# Mutating an antibody Fv against a TonB C-terminal domain-containing protein

The starting design was an antibody Fv set against a TonB C-terminal domain-containing protein from Acidobacteriota.

Target sequence, possibly a single domain: MKVDTEPPAPKPLLKPVSGGVLNGMAVSLPAPTYPETARRMRVSGIVEVDVIVDENGKVISAQALSGPSALRDVAVQAALRARFTPTKLSGQPVKISGRINYNFTLPR

Starting design: VH: QVQLQETGGGLVQPGASMKLSCKASGFIIADTLIYWVRQRPGQGLEWVAWINPEIGQTDYNDKVKGRATITRDTSSNTAYLQMSSLTSEDTAVYYCARDYYGMGYWGQGTTVTVSS VL: DIVLTQTPLTLPVSPGQRATISCRASQSLLENGKNYLQWYQQKPGQPPKLLVYWASKLASGVPARFSGSGSGTDFTLTIHPVEPEDFATYFCQQSYSARDTFGGGTKLEIK

All structures and effects on binding were computed predictions, not measurements. Numbering runs sequentially along each chain and follows no antibody scheme.

The Fv sat over a helical stretch carrying target E36, R39, R40 and M41, and over loops carrying target R42 and L106 to R108. Heavy L33, Y35 and W50 and light D100 surrounded target R42. CDR-H3 lay against target R40, CDR-L1 faced target E36 and R39, and CDR-L3 ran along the end of the target chain.

## Trial 1: light 98

The complex bearing A to I at light position 98 was predicted to be far tighter than the starting one. Alanine had touched target L106 and made a backbone hydrogen bond with target P107. Isoleucine kept both and also reached target R42 and R108, probably filling space beside the aliphatic stems of these arginines. This design became the baseline.

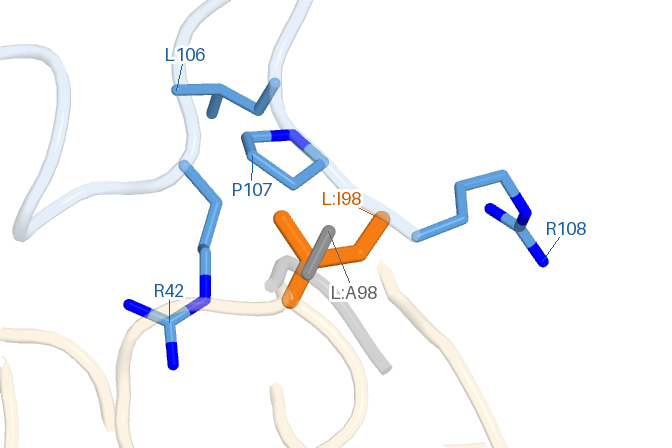
A to I at light position 98 beside target R42, L106, P107 and R108, with the old side chain gray, the new one orange and the target's residues blue. These views use one predicted model apiece and draw its polar contacts as dashes; the text follows the consensus of the predictions, so the two can differ.

## Trial 2: heavy 50 and 59

With W to D at heavy position 50 and D to E at heavy position 59, the design ranked far below the baseline in predicted binding. Heavy E59 preserved a salt bridge to target R108, while heavy D50 replaced the tryptophan's packing against target R42 with a salt bridge. The new charge pair may have been poor compensation for a broad aromatic face, though neither mutation was tested alone. Both were dropped.

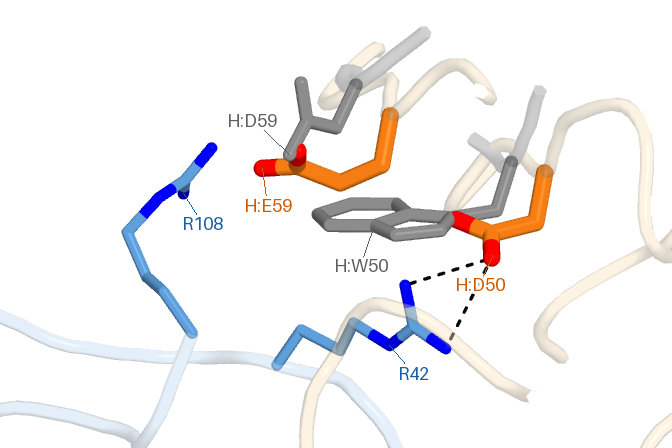
W to D at heavy position 50 and D to E at heavy position 59, with target R42 and R108.

## Trial 3: heavy 52 and light 34

The computed effect of N to I at heavy position 52 and K to N at light position 34 was a reduction in binding. Heavy I52 rested against target R42 but lacked the asparagine's hydrogen bond to the backbone of target M41. Light N34 offered target E36 a hydrogen bond where lysine had formed a salt bridge. Either polar loss could have been responsible, and the baseline stood.

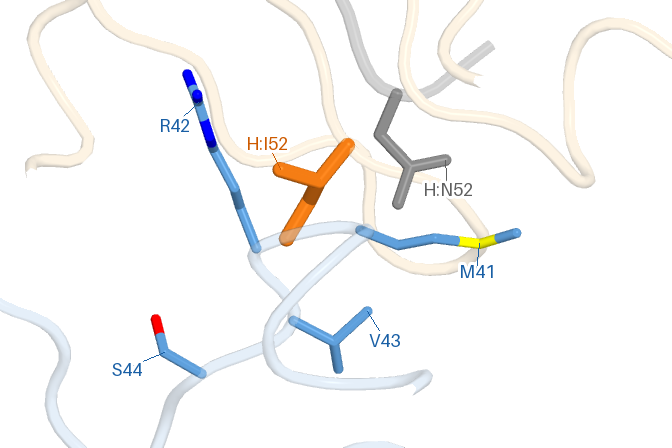
N to I at heavy position 52, with target M41, R42, V43 and S44.

## Trial 4: light 31 and 95

Bearing E to Y at light position 31 and S to D at light position 95, the Fv was predicted to bind more strongly. Light 31 gave up a salt bridge to target R39, and its new ring lay against target Y34 and hydrogen-bonded to that residue's backbone. Light 95, which had only grazed target R39, now formed a salt bridge with target R40. Nearby, light S97 gained contact with target P107, and heavy Y101 eased away from target R40. The ring, the new charge pair or both may have helped, and the mutations entered the baseline together.

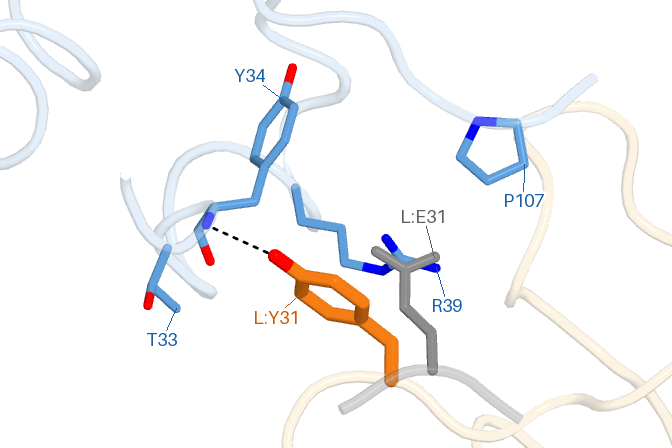
E to Y at light position 31, with target T33, Y34, R39 and P107.

## Trial 5: light 36

The complex bearing Y to D at light position 36 was modelled as far looser than the baseline. Tyrosine had hydrogen-bonded to target E36 and lain across target E36 and R39, whereas aspartate made only a salt bridge to target R39. Light W54 also lost target E36, and light Y31 moved from target Y34 to target R39. The original ring seemed to support its neighbours' contacts as well as its own, and it was retained.

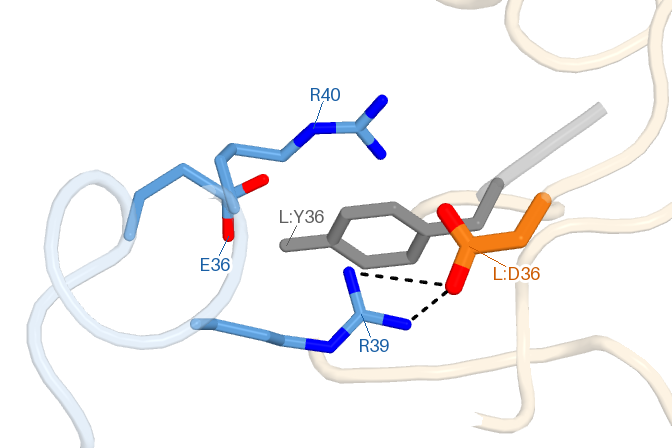
Y to D at light position 36, with target E36, R39 and R40.

## Trial 6: heavy 101 and light 31

With Y to W at heavy position 101 and Y to K at light position 31, the design was expected to rank below the baseline as a binder. Either ring at heavy 101 merely brushed target R40. Light K31 lost the tyrosine's hold on target Y34 and brought a positive charge near target R39. That made lysine the likelier cause, although it was not isolated. Neither mutation was kept.

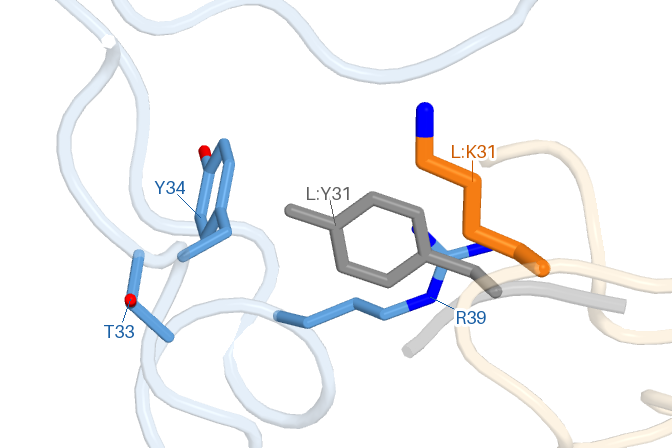
Y to K at light position 31, with target T33, Y34 and R39.

## Trial 7: heavy 30

The predicted effect of A to T at heavy position 30 was neutral. Both residues had only marginal contact with target M41, so the added hydroxyl and methyl apparently found no partner. The baseline kept alanine.

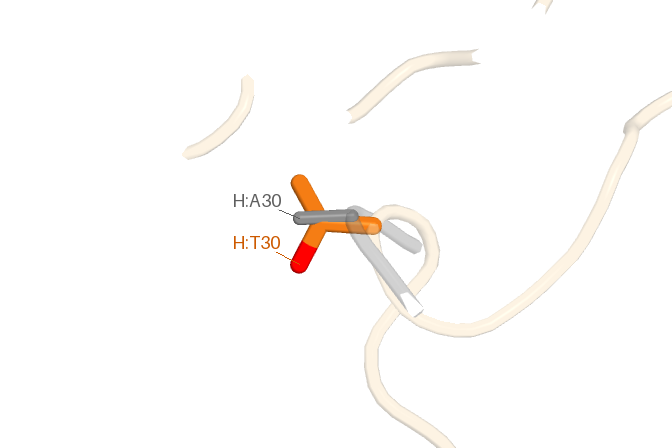
A to T at heavy position 30, with no target residue near enough to draw.

## Trial 8: heavy 31

Bearing D to E at heavy position 31, the Fv was computed to bind with about the same strength. The longer acid still scarcely reached target M41. A backbone hydrogen bond appeared between light I98 and target R42 without evident benefit, and the mutation was not carried forward.

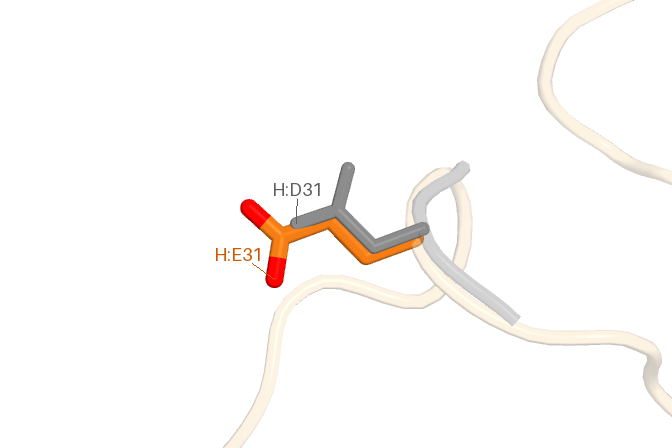
D to E at heavy position 31, with the target too distant to be shown.

## Trial 9: light 36

The complex bearing Y to L at light position 36 was predicted to be looser than the baseline. Leucine lost contact with target E36 and only skimmed target R39. As with aspartate, light W54 parted from target E36 and light Y31 left target Y34 for target R39. Hydrophobic character alone seemed insufficient without tyrosine's reach and hydroxyl, and leucine was set aside.

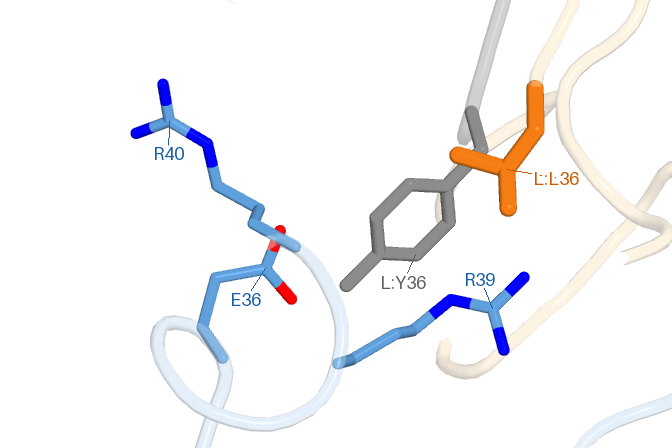
Y to L at light position 36, with target E36, R39 and R40.

## Trial 10: light 36

With Y to W at light position 36, the design ranked far below the baseline in modelled binding. Tryptophan lay against target R39 and R40, and heavy D99, heavy Y101 and light Y31 gained packing on those arginines. However, its position's hydrogen bond and packing with target E36 were gone. Aspartate and leucine had shared that loss, suggesting that engaging target E36 mattered more than bulk. Tyrosine stayed.

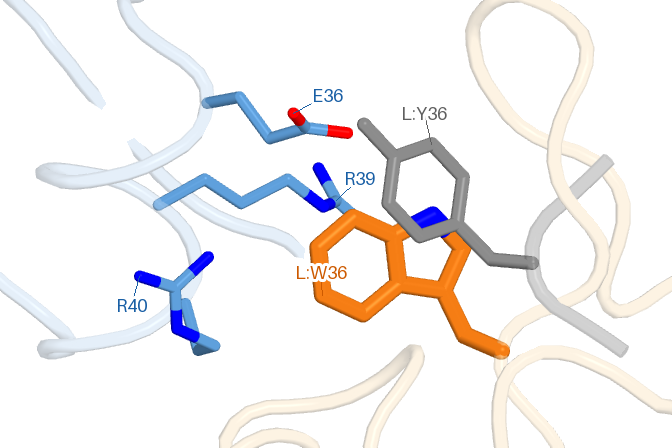
Y to W at light position 36, with target E36, R39 and R40.

## Trial 11: light 31 and 98

The computed effect of Y to E at light position 31 and I to A at light position 98 was a large reduction in binding. Both restored starting residues. Light E31 traded target Y34 for its old salt bridge to target R39, light K34 paired with target E36, and light A98 fell short of target R42 and R108. The recovered salt bridges apparently could not replace the lost packing, consistent with trial 1. The baseline was unchanged.

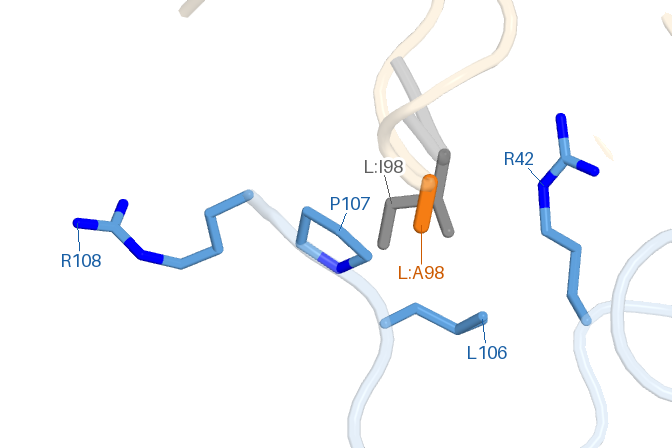
I to A at light position 98, with target R42, L106, P107 and R108.

## Trial 12: light 100

Bearing D to E at light position 100, the Fv was expected to bind about as strongly as the baseline. The salt bridge to target R42 survived the extra methylene, although light S97 slipped off target P107. The site seemed to accept either acid, and aspartate remained.

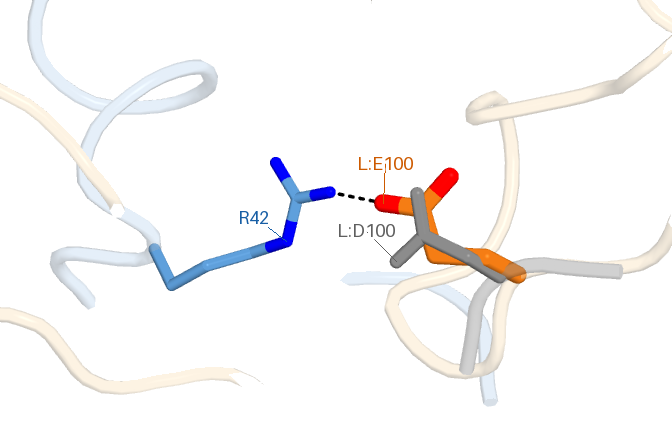
D to E at light position 100, with target R42.

## Trial 13: heavy 33 and 102

The complex bearing L to W at heavy position 33 and G to Y at heavy position 102 was predicted to be far looser. Leucine had nestled against target M41 and R42, and glycine had lain at the fringe of target R40. The variant could not be placed reliably on the target, so no new contacts could explain the result. Crowding by the large rings was only a conjecture, and both were discarded.

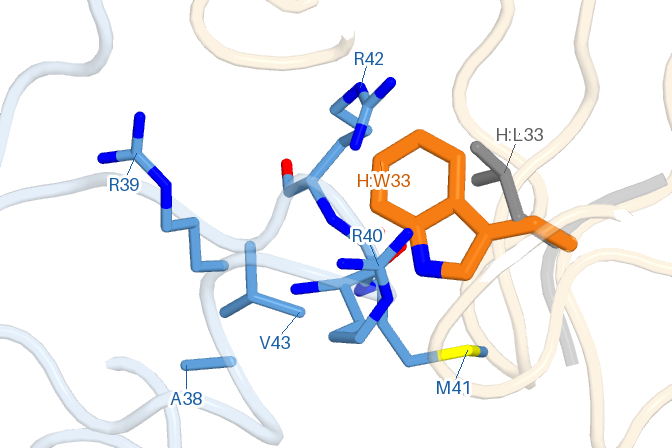
L to W at heavy position 33, laid onto the earlier design's pose, with target A38 through V43.

## Trial 14: heavy 32 and light 95

With T to K at heavy position 32 and D to P at light position 95, the design ranked below the baseline in predicted binding. Heavy 32 went from slight contact with target M41 to no consistent partner, and light P95 lost the salt bridge to target R40. Hydrogen bonds from CDR-H2 rearranged, light Y31 lost its hydrogen bond to target Y34, and light Y36 lost its packing against target E36. The missing acid or proline's rigid backbone could have contributed, as could the lysine. Neither mutation was adopted.

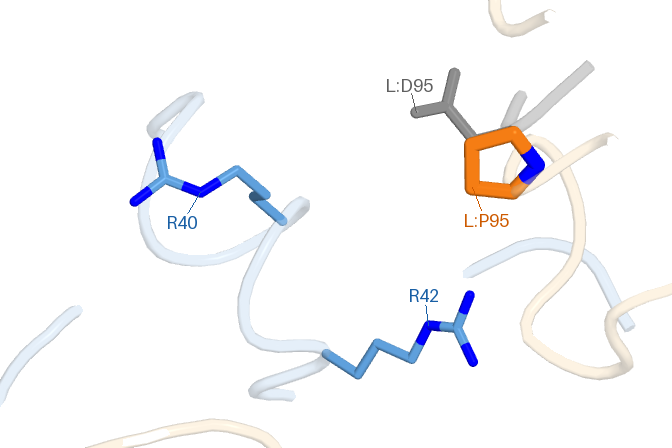
D to P at light position 95, with target R40 and R42.

## Trial 15: heavy 33 and 35

The modelled effect of L to P at heavy position 33 and Y to Q at heavy position 35 was a large reduction in binding. Proline still touched target M41 but not target R42, and glutamine did not reproduce tyrosine's hydrogen bond to that arginine. Heavy D99 switched its salt bridge from target R40 to target R42. Target R40 also lost light D95, while gaining contacts with heavy Y100 and Y101. Together the shorter side chains appeared to disturb the fit around both arginines, and the baseline stood.

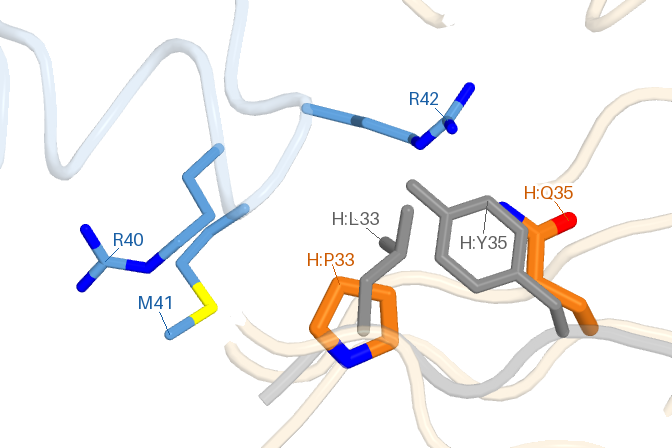
L to P at heavy position 33 and Y to Q at heavy position 35, with target R40, M41 and R42.

## The best design and what the target favored

The best design came from trial 4 and carried E to Y at position 31, S to D at position 95 and A to I at position 98, all in the light chain. Its interface was confidently modelled, and its predicted binding was far better than at the start.

Final design: VH: QVQLQETGGGLVQPGASMKLSCKASGFIIADTLIYWVRQRPGQGLEWVAWINPEIGQTDYNDKVKGRATITRDTSSNTAYLQMSSLTSEDTAVYYCARDYYGMGYWGQGTTVTVSS VL: DIVLTQTPLTLPVSPGQRATISCRASQSLLYNGKNYLQWYQQKPGQPPKLLVYWASKLASGVPARFSGSGSGTDFTLTIHPVEPEDFATYFCQQDYSIRDTFGGGTKLEIK

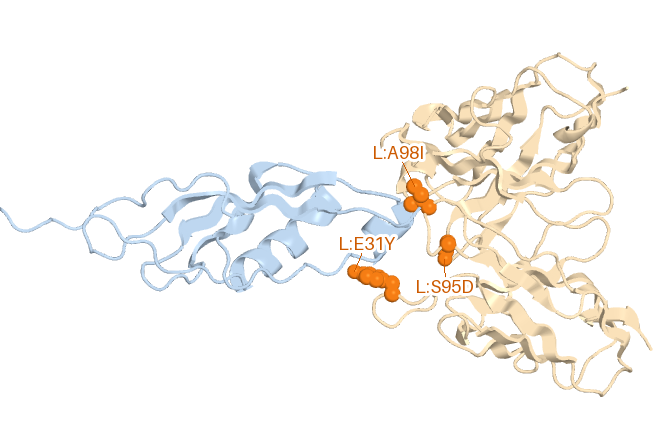
The whole final complex, with the target pale blue, the binder pale orange and the side chains that differ from the start as orange spheres.

The predictions favored a branched hydrophobic residue at light 98, against target R42, L106 and R108, and tyrosine at light 36, engaging target E36 and R39. Single mutations supported both. Paired mutations pointed less directly to tyrosine at light 31 for target Y34, an acid at light 95 for target R40, and asparagine at heavy 52 for the backbone of target M41. They also favored keeping heavy L33, Y35 and W50 around target R42.

Acids at heavy 59, heavy 99 and light 100 paired with target R108, R40 and R42 respectively, with either acid serving at light 100. Modest changes at heavy 30 and 31 made little difference. Although the site was rich in arginine, the predictions went against trading a well-seated aromatic ring for a salt bridge, and against the variants that brought proline or larger rings into the interface. They favored close packing against the arginines, with acids placed where they displaced no such ring.